Researcher: The target is the ribosome assembly RNA-binding protein YhbY from Bacillota: MYESKLRSKQRATLRGVAMKLDPILHIGKGGVIDTVIKQADDVLTARELIKVKVLENCEYDSREVANILSDTLQCEVIQVIGSRIVLYRRNPEKGQYDDYL

The starting binder is a nanobody, numbered sequentially along its chain: EVQLLESGGGEVQPGGSLRLSCAASGFTFSDYLMHWYRQAPGKQREWVSTILTDGSTFYASSVKGRFTISRDNAKNTLYLQMSSLRAEDTAVYYCAKDPEPGRLNRRNLYWGQGTLVTVKP

Co-folded model of the target and the binder:
Amino acid sequence: MYESKLRSKQRATLRGVAMKLDPILHIGKGGVIDTVIKQADDVLTARELIKVKVLENCEYDSREVANILSDTLQCEVIQVIGSRIVLYRRNPEKGQYDDYL
Amino acid sequence: EVQLLESGGGEVQPGGSLRLSCAASGFTFSDYLMHWYRQAPGKQREWVSTILTDGSTFYASSVKGRFTISRDNAKNTLYLQMSSLRAEDTAVYYCAKDPEPGRLNRRNLYWGQGTLVTVKP
Repeated sequence: MYESKLRSKQRATLRGVAMKLDPILHIGKGGVIDTVIKQADDVLTARELIKVKVLENCEYDSREVANILSDTLQCEVIQVIGSRIVLYRRNPEKGQYDDYL
Repeated sequence: EVQLLESGGGEVQPGGSLRLSCAASGFTFSDYLMHWYRQAPGKQREWVSTILTDGSTFYASSVKGRFTISRDNAKNTLYLQMSSLRAEDTAVYYCAKDPEPGRLNRRNLYWGQGTLVTVKP
């Protein structure tokens, strides 16, 4: 189980930034498949903060998907609202959001 | 019938190494994500590592840098190379398979029988 490394204020700041993001990944009927895992890993590395949409035809709810991704990718779940999930993972070579935190 | 048979467990001193194997049968091994889990005495079973069908690997933070998951699709075998072992790594280690090809949902996993690893204090 992934354990969060962020403080309350840091999480609130990232939620605010994420409000303006469009989903970069969609989780469909197949659920969390190999290609989705690889794509999520790549975009977390590149962007550190991403939004994911769970499509209506997915048999798993957004919290389940968020937990699977967080555990596997060792990333923070910043927010789960409706069909949207916000994930964060710091890339030590970038630290794009370090000034916010 | 899906079968997962772990082997390679044993007793080891702290700092030691072990290699676990999981022989798989009854399914097209190369089509499935494969996992290692472990269960320490009195604790819930916990995820250790996952290998995707393309060979990409993922690890729990507690083992990253010390454990290496790998697969040999020609031999239908999953491996876990463990090094720098610590007392807290003492557990029964389980090979696990998702019920559907190419998919990670951690529901209704198929489990092996387990192999005991004991790291003596």

Modeller: All structures and outcomes here are computed predictions, and none has been confirmed by experiment.

Researcher: Is it worth changing the binder's asparagine 105 to tryptophan and arginine 107 to valine? Both sit in CDR3 against target Tyr60. Asn105 hydrogen-bonds to it, and Arg107 forms a salt bridge with target Glu64.

Modeller: Probably not; binding is predicted to fall sharply. No reliable bound arrangement emerges. Added bulk and a lost charge pair could each contribute.

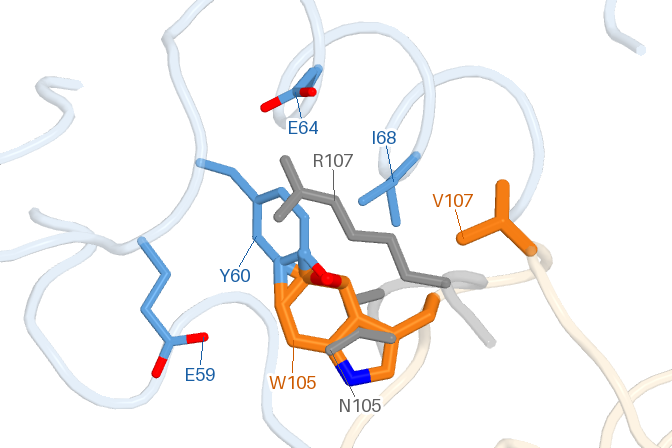
Asparagine 105 to tryptophan and arginine 107 to valine near target Tyr60 and Glu64, with old side chains gray, new ones orange and target residues blue. Throughout, dashed lines are the polar contacts of just the one model drawn; the text counts only contacts that most of the models share.

Researcher: Is binding lower or higher after glycine 102 to arginine and asparagine 105 to alanine? In CDR3, Gly102 shares a backbone hydrogen bond with target Asp34, while Asn105 bonds to target Tyr60.

Modeller: Higher, by prediction, so this becomes the current lead. Arg102 keeps the backbone bond and adds packing and a salt bridge with Asp34. That may outweigh the losses at target Tyr60, which Ala105 only grazes and binder Arg103 no longer hydrogen-bonds.

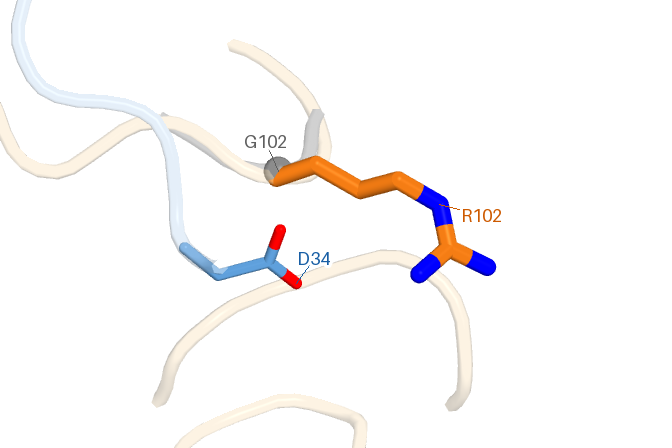
Glycine 102 to arginine beside target Asp34.

Researcher: Do phenylalanine 58 to methionine and leucine 104 to isoleucine make the lead stickier? Phe58 in CDR2 rests on target Ile37, Asp41, Thr72 and Leu73. Leu104 in CDR3 pairs its backbone with target Val32 and contacts Ile37, Ile68 and Thr72.

Modeller: No, far less sticky in the prediction. The binder cannot be placed with confidence, so contacts do not explain the drop or single out either edit.

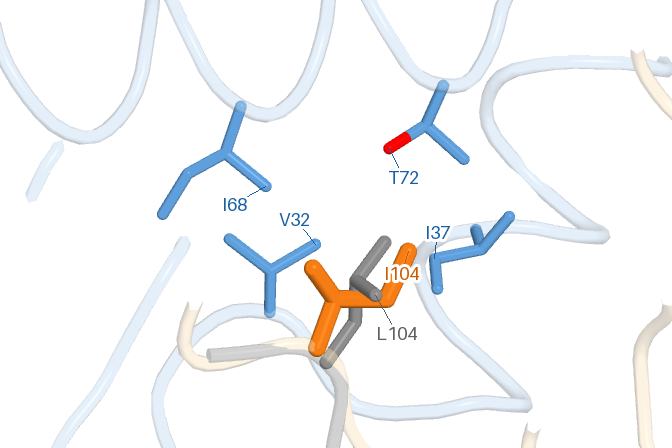
Leucine 104 to isoleucine among target Val32, Ile37, Ile68 and Thr72.

Researcher: What about leucine 33 to histidine in CDR1, with serine 56 to glycine and tyrosine 59 to asparagine in CDR2? Leu33 lies against target Asp34, while Ser56 and Tyr59 brush target Lys38 and Gln74, respectively. Worth it?

Modeller: Probably not; a large loss of binding is predicted. The complex is too uncertain to read, leaving the cause open.

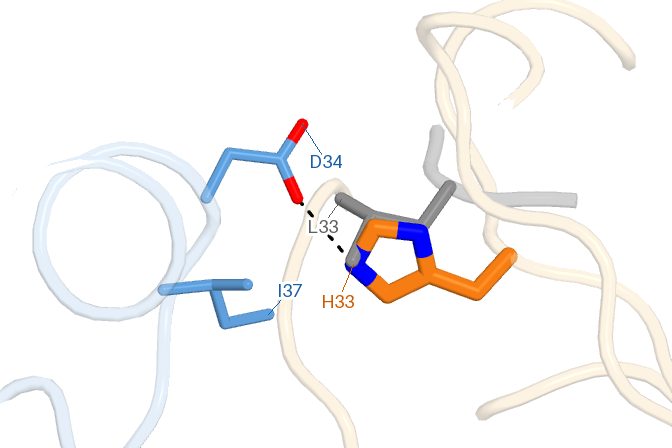
Leucine 33 to histidine near target Asp34 and Ile37.

Researcher: Is binding lower or higher with threonine 53 to isoleucine, serine 56 to glycine and arginine 102 to glycine? Thr53 in CDR2 hydrogen-bonds to target Asp34, which Arg102 also grips, and Ser56 skims target Lys38.

Modeller: Much lower, as modelled. Ile53 touches Asp34 and makes a backbone hydrogen bond, Gly56 has no stable contact, and Gly102 just reaches target Ile33 and Asp34. Binder Asp54 now sits near Asp34, so repulsion may compound the loss of a hydroxyl and a positive charge.

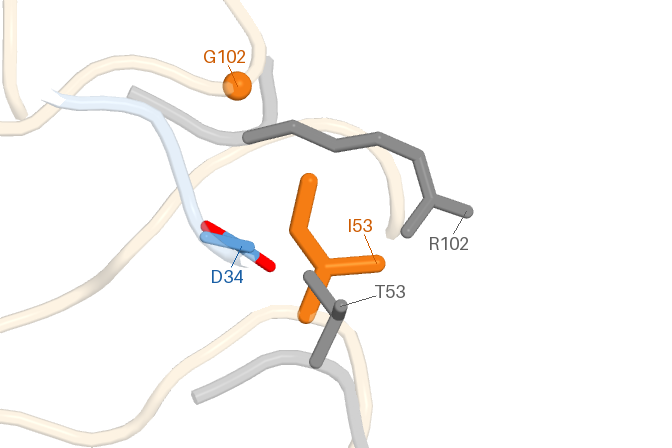
Arginine 102 to glycine and threonine 53 to isoleucine around target Asp34.

Researcher: Do leucine 33 to asparagine and leucine 104 to isoleucine make the binder stickier? Leu33 leans on target Asp34, and Leu104 on target Ile37, Ile68 and Thr72.

Modeller: Yes, it is predicted to be stickier, and both edits join the current lead. Asn33 hydrogen-bonds to Asp34, plausibly suiting a carboxylate better than leucine does, although binder Arg102 loses its salt bridge. Ile104 retains the backbone bond to target Val32 and the packing with Ile37 and Ile68. Binder Leu52, Ser61 and Arg103 also gain contacts with target Lys38, Gln74 and Ile33, respectively. Neither edit can take sole credit.

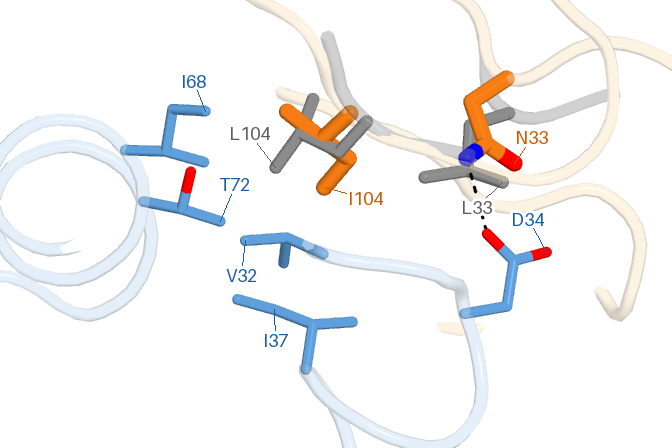
Leucine 104 to isoleucine and leucine 33 to asparagine with target Val32, Asp34, Ile37 and Ile68.

Researcher: Would arginine 102 to glycine and isoleucine 104 to leucine be worthwhile? Their backbones bond to target Asp34 and Val32, and Ile104 nestles against target Ile37 and Ile68.

Modeller: Probably not; binding is expected to fall. Both backbone bonds survive, but Leu104 trades Ile68 for target Thr72. Altered packing or a more flexible loop with glycine could be responsible.

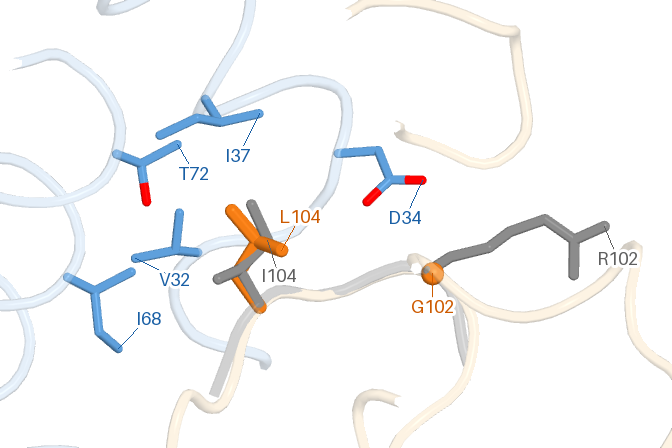
Isoleucine 104 to leucine and arginine 102 to glycine near target Asp34, Ile37, Ile68 and Thr72.

Researcher: Is binding lower or higher after phenylalanine 58 to leucine and arginine 106 to leucine? Phe58 covers target Ile37, Asp41, Thr72 and Leu73. Arg106 in CDR3 touches target Ile68 and Thr72, hydrogen-bonding to the latter.

Modeller: Neither; predicted binding is essentially the same, and the lead stays. Leu58 makes only glancing contacts, while Leu106 rests on Thr72. The contacts do not explain why these losses cost so little.

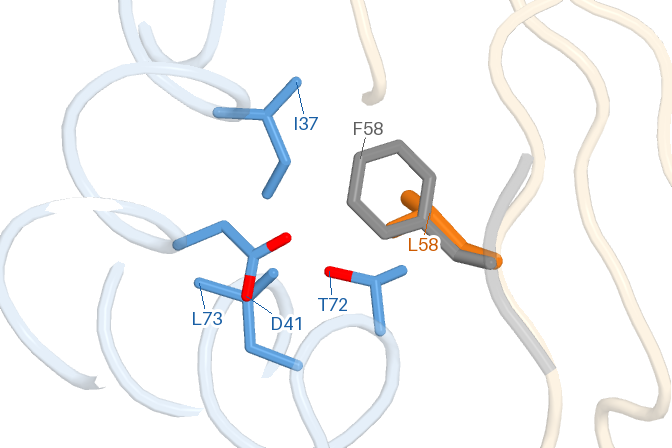
Phenylalanine 58 to leucine over target Ile37, Asp41, Thr72 and Leu73.

Researcher: Do leucine 52 to tryptophan and phenylalanine 58 to valine make it stickier? Leu52 in CDR2 touches target Asp34 and Lys38, and Phe58 covers the patch around target Ile37.

Modeller: No, it is computed to be far less sticky, with no dependable placement. Tryptophan may crowd the target's helix, and valine may be too short to cover the patch.

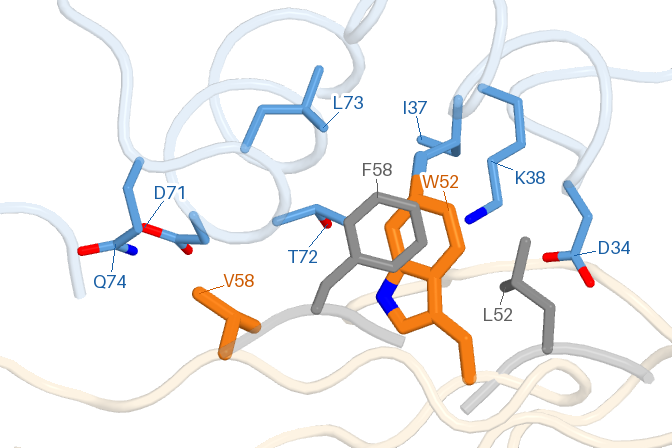
Leucine 52 to tryptophan and phenylalanine 58 to valine near target Asp34, Ile37, Lys38 and Thr72.

Researcher: Consider phenylalanine 58 to aspartate, arginine 102 to asparagine and alanine 105 to tryptophan. Phe58 occupies that same patch, Arg102 bonds to target Asp34's backbone, and Ala105 grazes target Tyr60 and Ile68. Worth it?

Modeller: Probably not; predicted binding drops steeply, and the arrangement is unresolved. Aspartate would put a charge beside hydrophobic residues and target Asp41, while tryptophan may not fit.

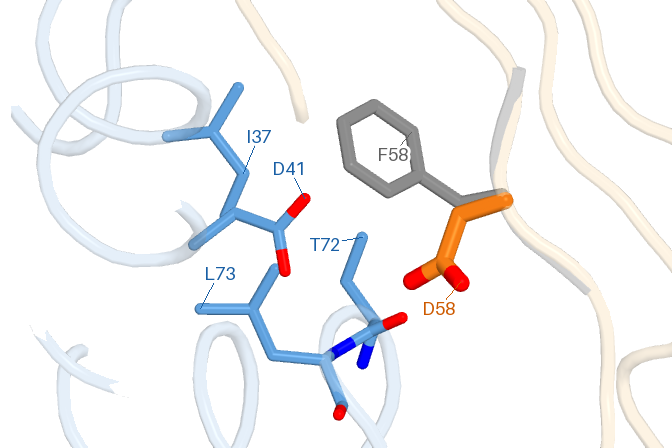
Phenylalanine 58 to aspartate, laid onto the earlier design's pose, beside target Ile37, Asp41, Thr72 and Leu73.

Researcher: Is binding lower or higher after leucine 52 to arginine and arginine 107 to leucine? Leu52 meets target Asp34 and Lys38, while Arg107 lies on target Tyr60 and pairs with Glu64.

Modeller: Far lower, in the prediction. There is no trustworthy complex, but Lys38 might repel Arg52, and leucine cannot make the salt bridge to Glu64.

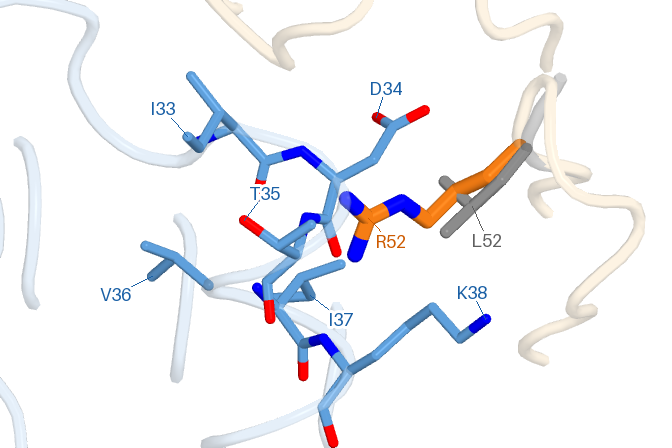
Leucine 52 to arginine, laid onto the earlier design's pose, near target Asp34, Ile37 and Lys38.

Researcher: Do threonine 57 to alanine, arginine 106 to leucine and arginine 107 to lysine make it stickier? Thr57 in CDR2 has no lasting target contact. Arg106 touches target Ile68 and Thr72, and Arg107 target Tyr60 and Glu64.

Modeller: Yes, stickier as modelled, and all three enter the current lead. Ala57 still has no steady partner, and Leu106 lightly touches target Ile68, Asp71 and Thr72. Lys107 leaves Tyr60 but keeps the Glu64 salt bridge, suggesting that positive charge suffices there. These contacts do not account for the gain.

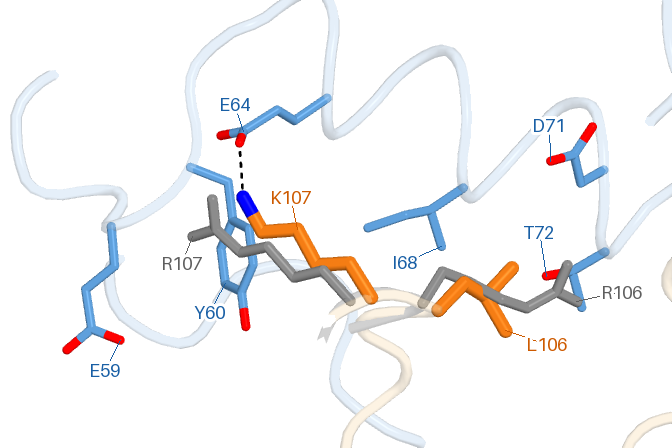
Arginine 106 to leucine and arginine 107 to lysine near target Tyr60, Glu64, Ile68 and Thr72.

Researcher: Are tyrosine 59 to glutamate and arginine 102 to methionine worth making? Tyr59 brushes target Gln74, and Arg102 has its backbone bond to target Asp34.

Modeller: Probably not; weaker binding is predicted. Both contacts persist. Each edit makes the binder more negative, which may suit this acidic site poorly.

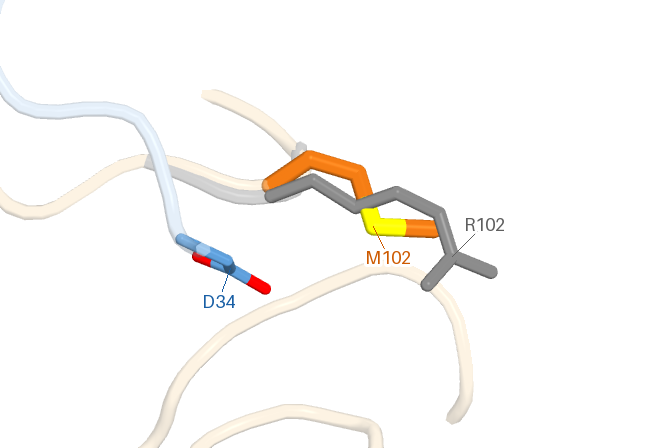
Arginine 102 to methionine beside target Asp34.

Researcher: Is binding lower or higher after asparagine 33 to leucine and phenylalanine 58 to tyrosine? Asn33 hydrogen-bonds to target Asp34, and Phe58 spans target Ile37, Asp41, Thr72 and Leu73.

Modeller: Much lower, as computed. Tyr58 keeps those partners, while Leu33 only skims Asp34 and Ile37. Binder Arg102 regains its salt bridge and Ile104 adds packing, but the lost hydrogen bond or an awkwardly placed tyrosine hydroxyl may cost more.

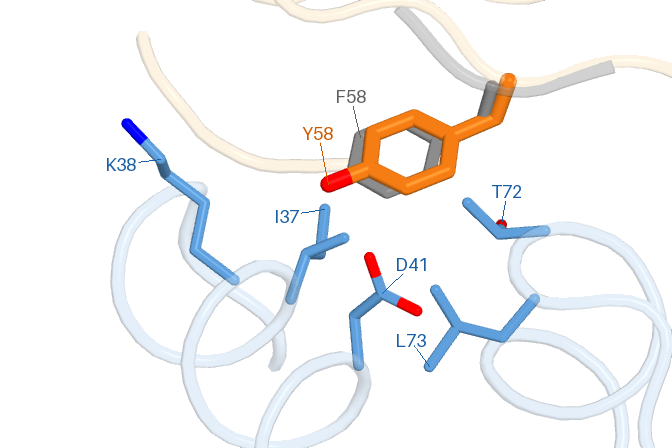
Phenylalanine 58 to tyrosine over target Ile37, Asp41, Thr72 and Leu73.

Researcher: Do phenylalanine 58 to leucine and isoleucine 104 to methionine make it stickier? Both touch target Ile37, with Phe58 also reaching target Asp41, Thr72 and Leu73, and Ile104 reaching target Ile68.

Modeller: No, it is predicted to be much less sticky. Leu58 makes faint contact. Met104 keeps its backbone bond but shifts its packing to target Val32 and Thr72. Leu58 was tolerated earlier, which casts suspicion on methionine, though the surrounding sequence differed.

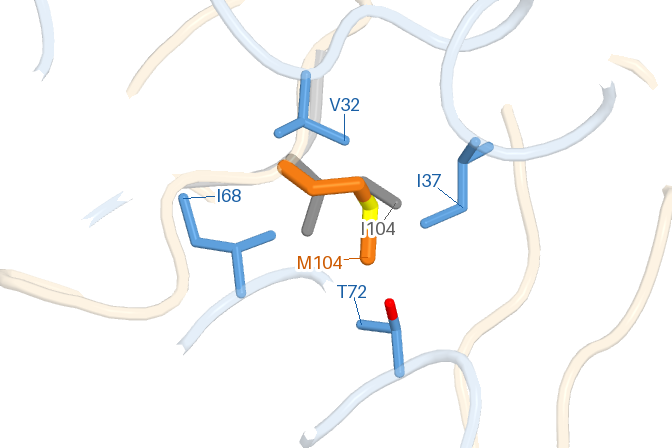
Isoleucine 104 to methionine among target Val32, Ile37, Ile68 and Thr72.

Researcher: Starting from those same contacts, is phenylalanine 58 to methionine with isoleucine 104 to leucine worth it?

Modeller: Probably not; binding is predicted to fall. Met58 holds target Ile37 and Thr72 but loses Asp41 and Leu73, while Leu104 keeps isoleucine's partners and adds target Thr72. Losing the broad ring may matter, but the edits are not separated.

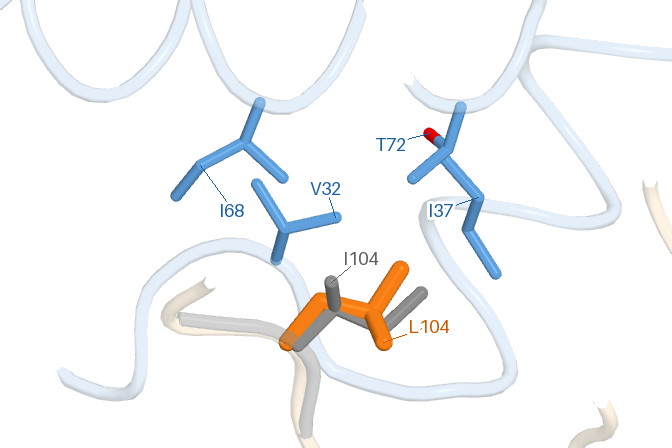
Isoleucine 104 to leucine among target Val32, Ile37, Ile68 and Thr72.

Researcher: Which design is best overall?

Modeller: The current lead, carrying Asn33, Ala57, Arg102, Ile104, Ala105, Leu106 and Lys107. Its interface is modelled confidently, and it is predicted to bind far better than the start: EVQLLESGGGEVQPGGSLRLSCAASGFTFSDYNMHWYRQAPGKQREWVSTILTDGSAFYASSVKGRFTISRDNAKNTLYLQMSSLRAEDTAVYYCAKDPEPRRIALKNLYWGQGTLVTVKP

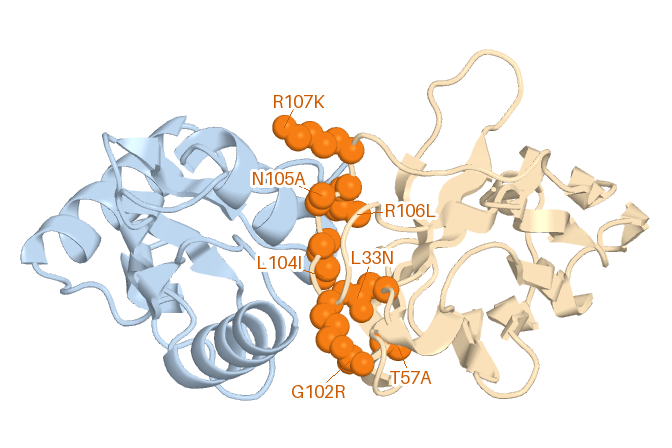
The whole final complex, with the target pale blue, the binder pale orange and side chains that differ from the start as orange spheres.

Researcher: What does this target want from a binder?

Modeller: The edits came in groups, so single-position preferences are inferences. The predictions favor hydrogen-bond donors around target Asp34, supplied by binder Asn33 and Thr53, with Arg102 bonding through its backbone. On the hydrophobic surface around target Ile37, Ile68 and Leu73, they favor binder Phe58 and Ile104, the latter also pairing with target Val32's backbone.

Complementary charges surround this core: binder Lys107 with target Glu64, binder Arg103 with target Glu59, and binder Asp54 with target Lys38. Binder Trp47 and Ser61 hold the edge near target Gln74. Those two, Arg103 and Asp54 were never varied, so their importance rests on modelled contacts alone.

In the binder, the predictions favor keeping 105 small and 107 positive. They argue against tryptophan or arginine at 52, valine or aspartate at 58, methionine at 104, and added negative charge facing this acidic site.